User: The target is an F-box domain-containing protein from Cercospora, perhaps only one domain of it, and the binder is a 75-residue minibinder. Which surface does the binder cover?
Target sequence: MTNKGSGNAATGASSAQDALSLHDLDQQKPPLLRLPRELRDQILGYLFAHSPPRPILGCRLPVTMHTCQQLREETAQLYYPKKTWICLSHDLDRLATAFDPQHKQYLYAVSYAFYMFKVATPQDAILQADHLDKRHGLEKGTIWVRCLKQNGGMRSYNALGTAVD
Starting binder: MEEVERRIRREFREIVRLAARSVDKAEEALHRLVQRELAEGKEAGEEAEVRRLLYRVYRENPKELGRNVLRALAQ

Folding the sequences together gives this model.
């Protein structure tokens, strides 16, 4: 009795064949998932390190968000905090429906651009930022609202009263 | 009110074009436009009408402003 490739029976499941089978299953993973998490974080962190402000809606997401659920979540944890995001005020209603609600917790800074109809003073900006944080279920201080300075130029305020030019 | 609307629409178009070069400068210009027109409307007893007009003009061209912001941020 000769099996050409006699490992077809139980020897395909032997410890030597188990190691090859486990290796084959590991090779079915996306290539990034074969790396230790620390290396994946370094690679993804490098990819996102130098990003200008971007619109929170309507921009293309990193390819790694479309690969599998694990990479989607790992990518989101590194991608969203690395940037200041811009939400145009006419997109306000769409933010509630178009942004993945599971990723809202990763938004550390969102600037509401062109939000002037309720903002005349720095105190208005602070109060509106607080309102918007609450309306969207974001941590206090996430949204920044801009106010015209007396001498020209814009200053941004969050709900904590922090100010940046 | 027709002259006010014509002025607002002209300045808004300039602001939309400016947004392709600088989001910050366009936002500043829009804030100035809104503050000036509301103040003038208040003195003329027309603040509510001017506010509705400004809002309407802002909402009529959301795609063009959005496209220009994307262009400026891609620099």
């Amino acid at each position: 009795m000769t099996n050409k490739g006699s490992g077809n029976a139980a020897t395909g499941a032997s410890s030597a064949q188990d190691a090859l089978s486990l290796h084959d299953l590991d090779q079915q993973k996306p290539p990034l998932l074969r790396l230790p998490r620390e290396l994946r974080d370094q690679i993804l962190g490098y990819l996102f390190a130098h990003s200008p402000p971007r619109p929170i809606l309507g921009c293309r997401l990193p390819v790694t968000m479309h690969t599998c659920q694990q990479l989607r979540e790992e990518t989101a944890q590194l991608y969203y905090p690395k940037k200041t995001w811009i939400c145009l005020s006419h997109d306000l209603d769409r933010l509630a429906t178009a942004f993945d609600p599971q990723h809202k917790q990763y938004l550390y800074a969102v600037s509401y651009a062109f939000y002037m109809f309720k903002v005349a003073t720095p105190q208005d900006a602070i109060l509106q930022a607080d309102h918007l944080d609450k309306r969207h279920g974001l941590e206090k201080g996430t949204i920044w609202v801009r106010c015209l300075k007396q001498n020209g130029g814009m200053r941004s305020y969050n709900a904590l009263g922090t100010a940046v030019d | 009110m027709e002259e006010v609307e014509r002025r607002i629409r002209r300045e808004f178009r300039e602001i939309v074009r400016l947004a392709a070069r600088s989001v910050d400068k366009a936002e500043e210009a829009l804030h100035r436009l809104v503050q000036r027109e509301l103040a003038e409307g208040k003195e003329a007893g027309e603040e509510a009408e001017v506010r509705r007009l400004l809002y309407r003009v802002y909402r009529e061209n959301p795609k063009e402003l959005g496209r220009n912001v994307l262009r400026a941020l891609a620099q």

Model: It covers a mostly greasy patch running from target Phe114 through Tyr115 and Met116 to Phe117. On one side lie Leu148, Gly153 and Met154, with Arg146 adding a positive charge; on the other lie Pro53, Pro55, Ile86, Leu88 and His90. The binder lays two helices across it. In helix 2, Ala26 and Leu30 sit on Phe114, while Asp24 and Glu27 form salt bridges with Arg146. In helix 3, Tyr55 and Tyr58 meet Phe117, and Leu65, Val69, Leu70 and Leu73 continue towards the prolines. All of this is computed, not measured: the structures are models, and each change in binding reflects how a structure prediction model scores that variant's interface.

User: I wonder if you could help me understand the effect of Glu28Ile on how well the binder recognises the target.

Model: Predicted recognition looks essentially the same, so the starting design stays the incumbent. Glu28, in helix 2, lies over target Leu148, Gly153 and Met154, and its side chain hydrogen-bonds to the backbone of Gly153. Ile28 gives up that bond but still touches Leu148 and Met154. Probably the greasy contact makes up for the lost polar one.

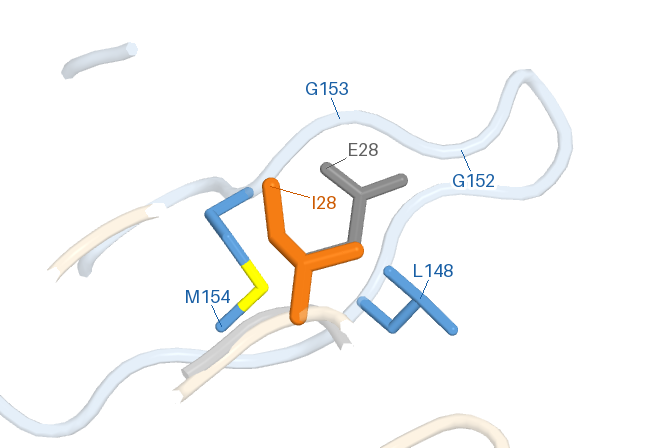
Close-up of Glu28Ile, with the old side chain in gray, the new one in orange and target residues Leu148, Gly152, Gly153 and Met154 in blue. The close-ups each come from a single predicted structure, whose polar contacts are dashed; the text follows the consensus of the predictions, so the two can differ.

User: Classify the Tyr55Glu + Leu70Tyr variant as affinity-enhancing, affinity-reducing, or neutral toward the target.

Model: Affinity-enhancing, by prediction, and it becomes the incumbent with both mutations carried forward. Both positions are in helix 3. Glu55 still touches target Phe117, as Tyr55 did. Tyr70 stays against Pro55, where Leu70 was, and adds a hydrogen bond to Asp91. An aromatic ring suits a proline surface, which may help, but the two mutations arrive together and the gain can't be assigned to either.

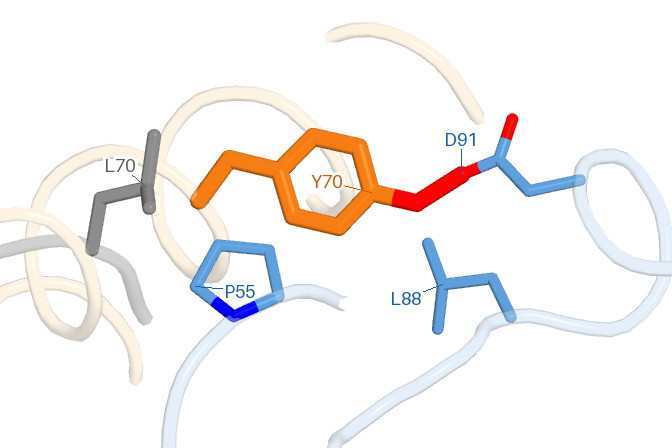
Close-up of Leu70Tyr beside target residues Pro55, Leu88 and Asp91.

User: Does Tyr70Phe leave binding unchanged?

Model: Yes, essentially unchanged in the prediction, and the incumbent keeps Tyr70. This mutation removes only the hydroxyl group, and with it the hydrogen bond to target Asp91. Phe70 remains on Pro55 and also reaches Gly58 and Cys59. The ring therefore seems to matter more here than the hydrogen bond.

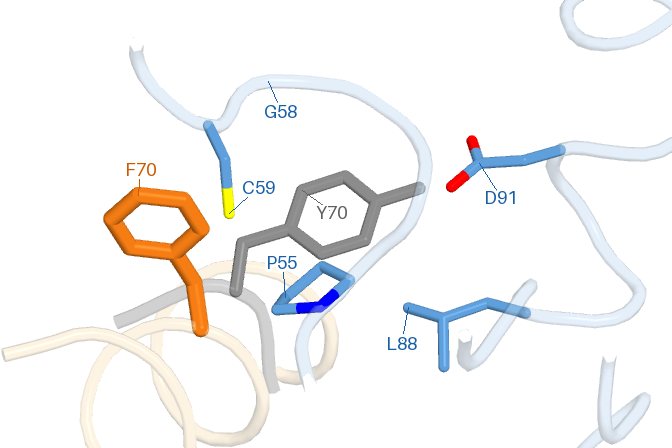
Close-up of Tyr70Phe with target residues Pro55, Gly58, Cys59, Leu88 and Asp91.

User: Could Leu30Gln + Leu65Arg give the binder a tighter hold on the target?

Model: No, a far looser hold is predicted, and the incumbent stands. Leu30 in helix 2 rests on target Phe114 and Met116, and Leu65 in helix 3 also rests on Phe114. With both replaced, the model no longer places the binder with any confidence, so there are no new contacts to read. Swapping two greasy side chains for a polar and a charged one plausibly weakens the grip on Phe114, but the pair doesn't show which change does the damage.

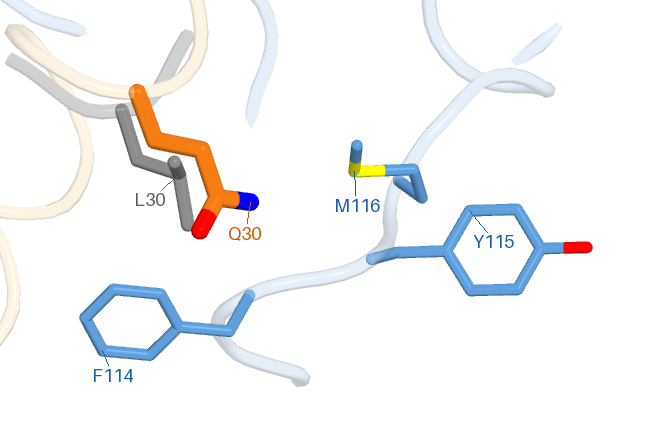
Close-up of Leu30Gln near target residues Phe114, Tyr115 and Met116.

User: I wonder if you could help me understand the effect of Leu54Ala on how well the binder recognises the target.

Model: Recognition is predicted to stay about the same, and the incumbent keeps Leu54. This helix 3 residue lies against target Phe117, and the much smaller Ala54 still touches it. Elsewhere Tyr70 gains contact with Cys59, while Tyr58 loses a hydrogen bond to the backbone of Phe114. The bulk of leucine appears to be dispensable here.

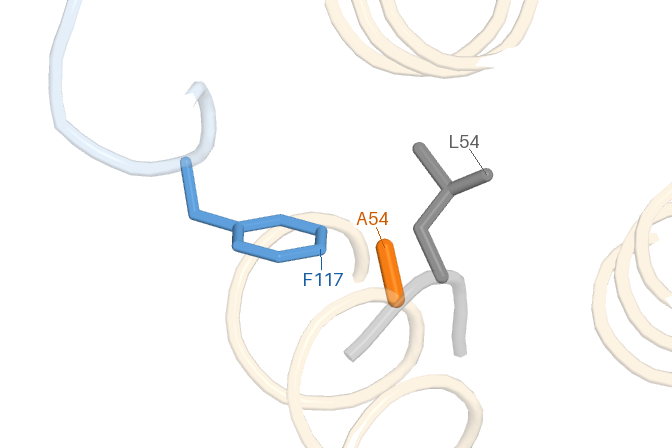
Close-up of Leu54Ala against target residue Phe117.

User: Classify the Glu27Tyr + Glu28Leu variant as affinity-enhancing, affinity-reducing, or neutral toward the target.

Model: Strongly affinity-reducing, according to the model, so the incumbent is kept. In helix 2, Glu27 pairs its negative charge with target Arg146, hydrogen-bonds to the backbone of Phe114 and touches Ala113. Neighbouring Glu28 bonds to the backbone of Gly153. The variant has no reliable modelled pose. Since Glu28Ile alone costs little, the lost charge at 27 is the likelier culprit, though Leu28 isn't tested by itself.

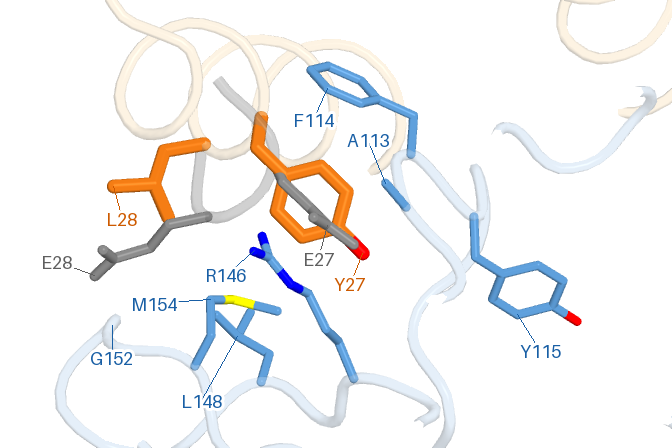
Close-up of Glu27Tyr and Glu28Leu with target residues Ala113, Phe114, Tyr115, Arg146, Leu148, Gly152 and Met154.

User: Does Ala26Leu leave binding unchanged?

Model: No, predicted binding goes down, and Ala26 stays in the incumbent. Ala26 is a helix 2 residue resting on target Phe114, and Leu26 touches the same ring. The listed contacts don't account for the loss; perhaps there is simply little room for a larger side chain.

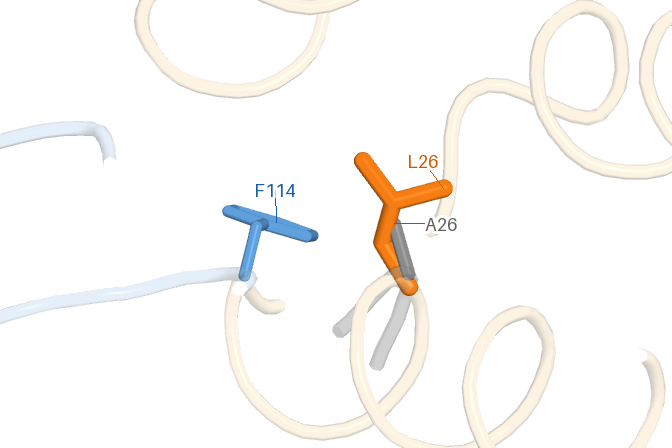
Close-up of Ala26Leu against target residue Phe114.

User: Could His31Phe + Tyr58Phe give the binder a tighter hold on the target?

Model: No, the modelled hold is far looser, and the incumbent is unchanged. In helix 2, Phe31 keeps His31's contacts with target Met116, Leu148 and Met154 and adds Arg146 and Cys147. In helix 3, Phe58 stays near Phe117 but lacks the hydroxyl that lets Tyr58 hydrogen-bond to the backbone of Phe114. That lost bond can't be the whole story, because Leu54Ala loses it too at little cost. The contacts leave the size of the drop unexplained.

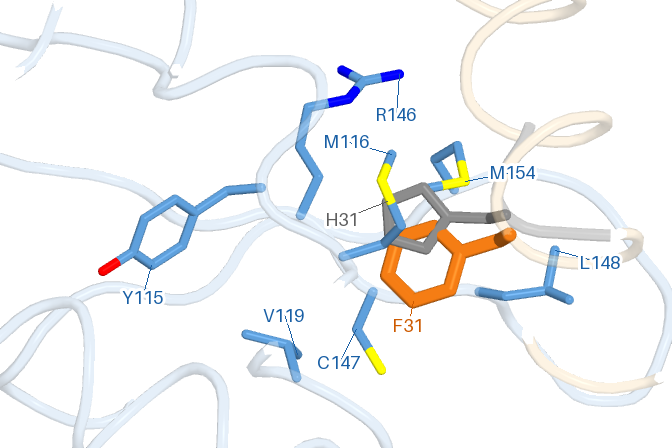
Close-up of His31Phe among target residues Tyr115, Met116, Val119, Arg146, Cys147, Leu148 and Met154.

User: I wonder if you could help me understand the effect of His31Gln + Pro62Tyr on how well the binder recognises the target.

Model: Recognition improves in the prediction, and both mutations join the incumbent. In helix 2, Gln31 keeps His31's contacts with target Leu148 and Met154 and gains a side-chain hydrogen bond to the backbone of Tyr115. In helix 3, Pro62 only grazes His90, whereas Tyr62 lies firmly against it. Gln35 also gains a bond to the backbone of Val119, while several contacts with Phe117 disappear. The added polar and aromatic contacts may explain the gain, but the two mutations aren't separated.

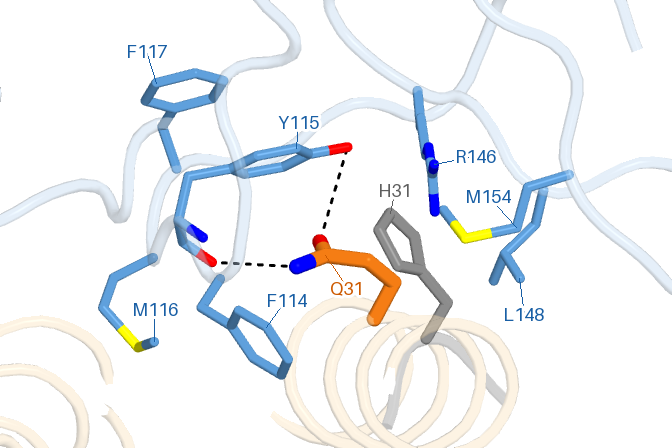
Close-up of His31Gln with target residues Phe114, Tyr115, Met116, Phe117, Arg146, Leu148 and Met154.

User: Classify the Leu30His variant as affinity-enhancing, affinity-reducing, or neutral toward the target.

Model: Affinity-enhancing, the model predicts, and His30 enters the incumbent. The contacts alone wouldn't suggest it. Leu30 touches target Phe114 and Met116, while His30 keeps only Phe114, and Glu27 loses its hydrogen bond to the Phe114 backbone. One possibility is that histidine's flat aromatic ring suits Phe114. The result also shows that position 30 doesn't need a greasy side chain.

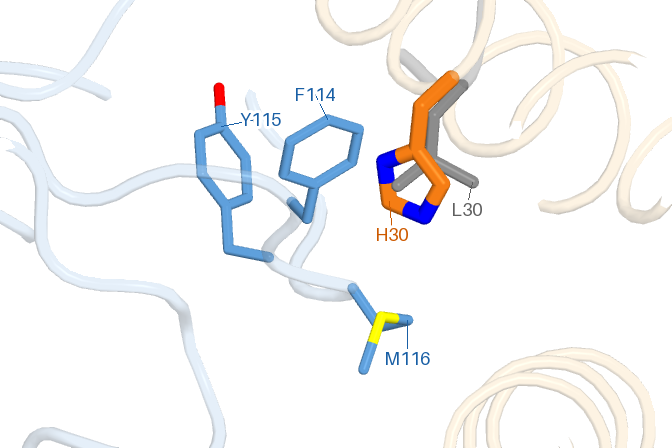
Close-up of Leu30His near target residues Phe114, Tyr115 and Met116.

User: Does Leu38His + Gly66Met leave binding unchanged?

Model: No, predicted binding drops sharply, so the incumbent stays. Leu38, towards the end of helix 2, lies along target Lys118. Gly66, in helix 3, comes just within reach of Leu88. The variant yields no dependable pose. Methionine is far bulkier than glycine and may crowd a close approach, but His38 could equally be responsible.

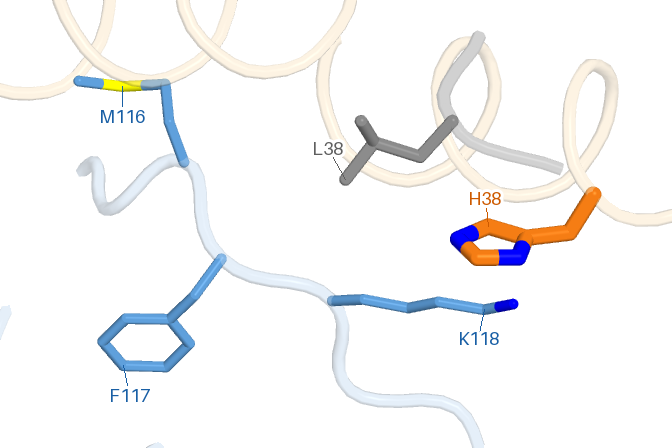
Close-up of Leu38His, laid onto the earlier design's pose, with target residues Met116, Phe117 and Lys118.

User: Could Glu27Asp + Glu40Arg give the binder a tighter hold on the target?

Model: No, the hold is expected to stay similar, and the incumbent keeps both glutamates. Asp27 is shorter than Glu27 but carries the same negative charge. It preserves the salt bridge with target Arg146 and the contacts with Ala113 and Phe114, and it adds a hydrogen bond to the Phe114 backbone. Position 40 has no steady contact with the target before or after. Keeping the acid at 27 probably keeps the interface intact.

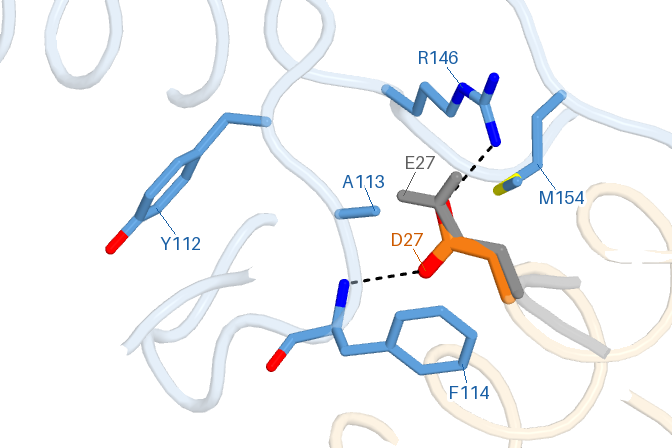
Close-up of Glu27Asp with target residues Tyr112, Ala113, Phe114, Arg146 and Met154.

User: I wonder if you could help me understand the effect of His30Arg + Glu47Ser on how well the binder recognises the target.

Model: Recognition suffers badly in the prediction, and His30 is retained. Arg30 actually makes more contacts, touching target Phe114, Tyr115 and Met116 and hydrogen-bonding to the backbone of Tyr115. Yet Gln31 loses its own bond to that backbone, and Glu27 loses its salt bridge with Arg146. In helix 3, Ser47 gives up Glu47's faint contact with Lys118. The new contacts seem to come at the expense of better ones, though the two mutations can't be told apart.

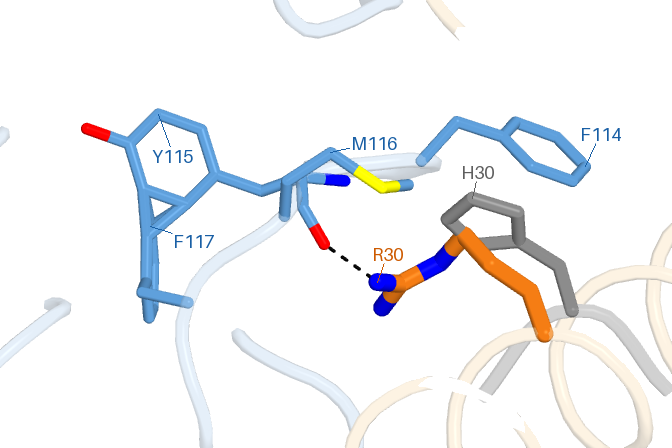
Close-up of His30Arg with target residues Phe114, Tyr115, Met116 and Phe117.

User: Classify the Leu38Met + Glu55Asp variant as affinity-enhancing, affinity-reducing, or neutral toward the target.

Model: Affinity-reducing, by prediction, and the incumbent holds. Met38 only skims target Lys118, where Leu38 sits snugly. Asp55, one carbon shorter than Glu55, likewise loosens its contact with Met116. Gln31 loses its hydrogen bond to the Tyr115 backbone and Arg51 its contact with Phe117, although Tyr58 gains a bond to the backbone of His90. Weaker contact at both sites fits the decline, with neither singled out.

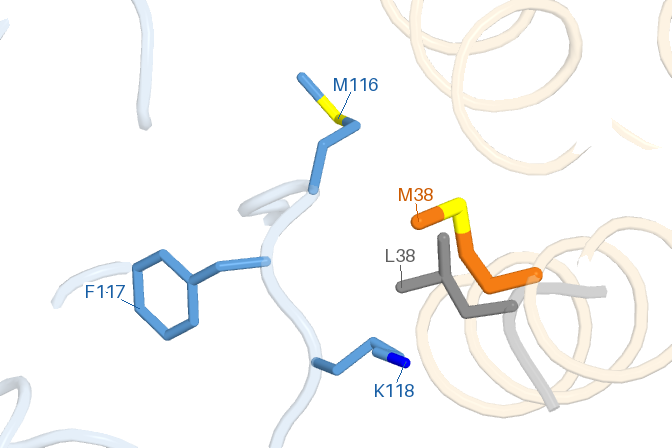
Close-up of Leu38Met with target residues Met116, Phe117 and Lys118.

User: Does Arg51Met + Leu73Phe leave binding unchanged?

Model: No, binding is predicted to fall steeply, and the incumbent remains. Both residues are in helix 3: Arg51 lies on target Phe117, and Leu73 sits among Arg54, Pro55 and Ile86. In the variant the whole binder shifts, so that Met51 meets Pro55 and Ile86 while Phe73 meets Pro31 and Leu32. Glu27 loses its salt bridge with Arg146. Losing that charge pairing probably hurts, but which mutation triggers the shift is unclear.

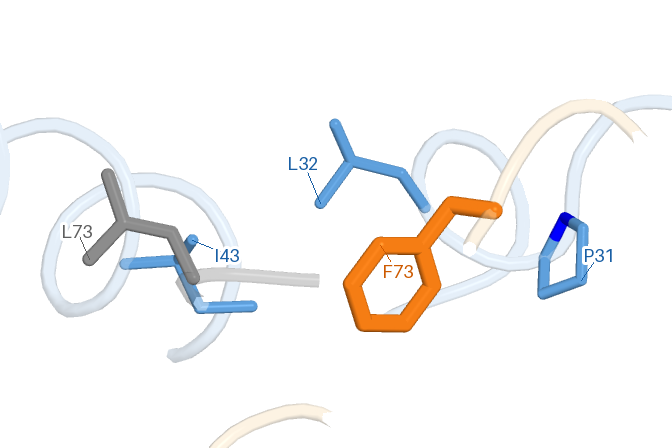
Close-up of Leu73Phe, with the old binder laid onto the new pose, near target residues Pro31, Leu32 and Ile43.

User: Could Leu38Phe + Tyr58Leu give the binder a tighter hold on the target?

Model: No, a much looser hold is predicted, and nothing is carried forward. In the incumbent, Tyr58 hydrogen-bonds to target Ser89 and His90 and touches Met116, while Leu38 covers Lys118. The model finds no trustworthy pose for the variant. Leucine can't form Tyr58's hydrogen bonds, which may contribute, but Phe38 changes at the same time.

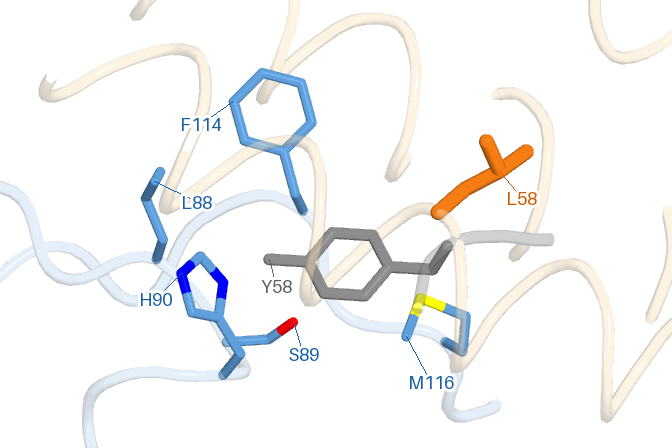
Close-up of Tyr58Leu, laid onto the earlier design's pose, with target residues Leu88, Ser89, His90, Phe114 and Met116.

User: I wonder if you could help me understand the effect of Ala26Tyr + Glu27Trp on how well the binder recognises the target.

Model: Predicted recognition suffers severely, so Ala26 and Glu27 stay. Ala26 is the small residue on target Phe114, and Glu27 is the salt-bridge partner of Arg146. Two large aromatic residues replace them, and no convincing pose results. Added bulk at 26 and lost charge at 27 are both plausible causes, and this pair can't separate them.

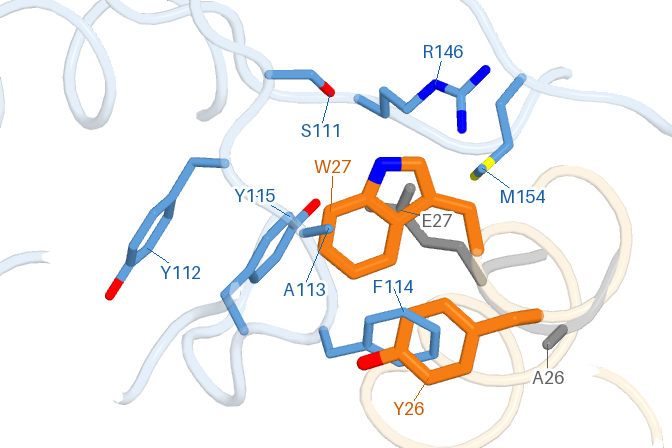
Close-up of Ala26Tyr and Glu27Trp, laid onto the earlier design's pose, with target residues Ser111, Tyr112, Ala113, Phe114, Tyr115, Arg146 and Met154.

User: Classify the Gln35Tyr + Arg51Glu variant as affinity-enhancing, affinity-reducing, or neutral toward the target.

Model: Affinity-reducing, in the model's estimate, and the incumbent is kept. In helix 2, the Gln35 side chain hydrogen-bonds to the backbone of target Phe117 and Val119. Tyr35 still touches Lys118 and Val119 and adds Ala120, but loses both bonds. In helix 3, Glu51 loses Arg51's contact with Phe117. The missing polar contacts may explain the drop, though the two mutations' shares are unknown.

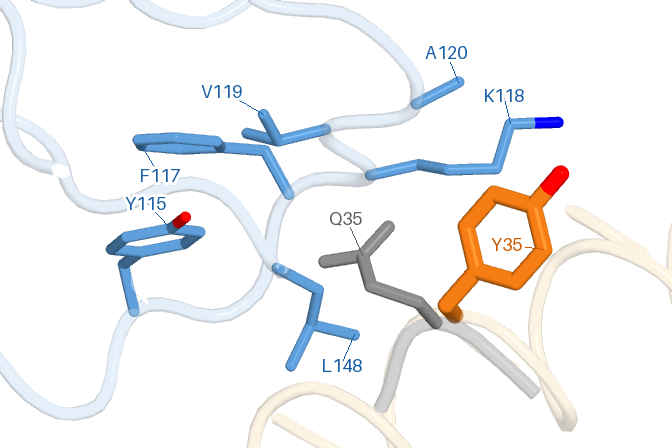
Close-up of Gln35Tyr with target residues Tyr115, Phe117, Lys118, Val119, Ala120 and Leu148.

User: Which design ends up best, and how does it differ from the start?

Model: The best is the incumbent carrying Tyr55Glu, Leu70Tyr, His31Gln, Pro62Tyr and Leu30His. It is predicted to bind far better than the starting design, with a confidently modelled interface. Whether it binds in reality is unknown.
Final binder: MEEVERRIRREFREIVRLAARSVDKAEEAHQRLVQRELAEGKEAGEEAEVRRLLERVYRENYKELGRNVYRALAQ

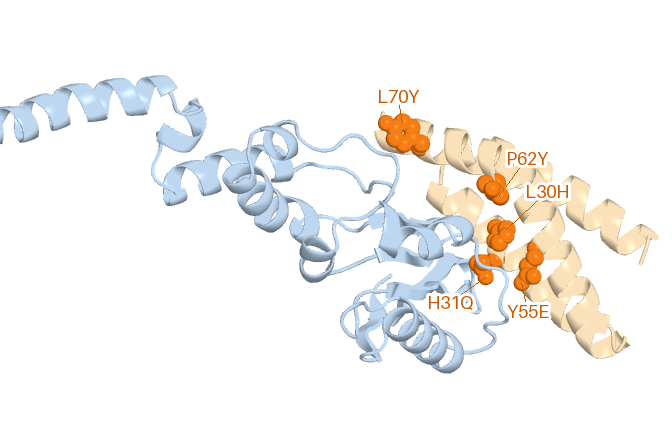
The whole final complex, with the target in pale blue, the binder in pale orange and the side chains that differ from the start as orange spheres.

User: So what does this target want from a binder?

Model: The predictions favor an acid at position 27, facing target Arg146: aspartate serves about as well as glutamate, while both variants with an aromatic there fail. They favor a small residue at 26, against Phe114, since leucine alone already costs binding. At 30, histidine beats leucine; glutamine and arginine appear only in failing pairs, so their own effects are uncertain.

Polar side chains that reach the target's exposed backbone also look useful: Gln31 at Tyr115, and Gln35 at Phe117 and Val119. On helix 3, an aromatic at 70 suits Pro55, with or without a hydroxyl, and Tyr62 against His90 belongs to an improving pair. Tyr58 is best kept, as both variants that replace it do far worse, though each carries a second mutation.

Some positions are forgiving: 28 accepts isoleucine and 54 accepts alanine. Caution is sensible at Leu38, Arg51, Leu65, Gly66 and Leu73, where every replacement tried belongs to a losing pair and the blame remains shared. Above all, the predictions advise against trading the charge at 27 for bulk, enlarging 26, or counting contacts as proof of a better fit: Arg30 gains several in a variant that does far worse.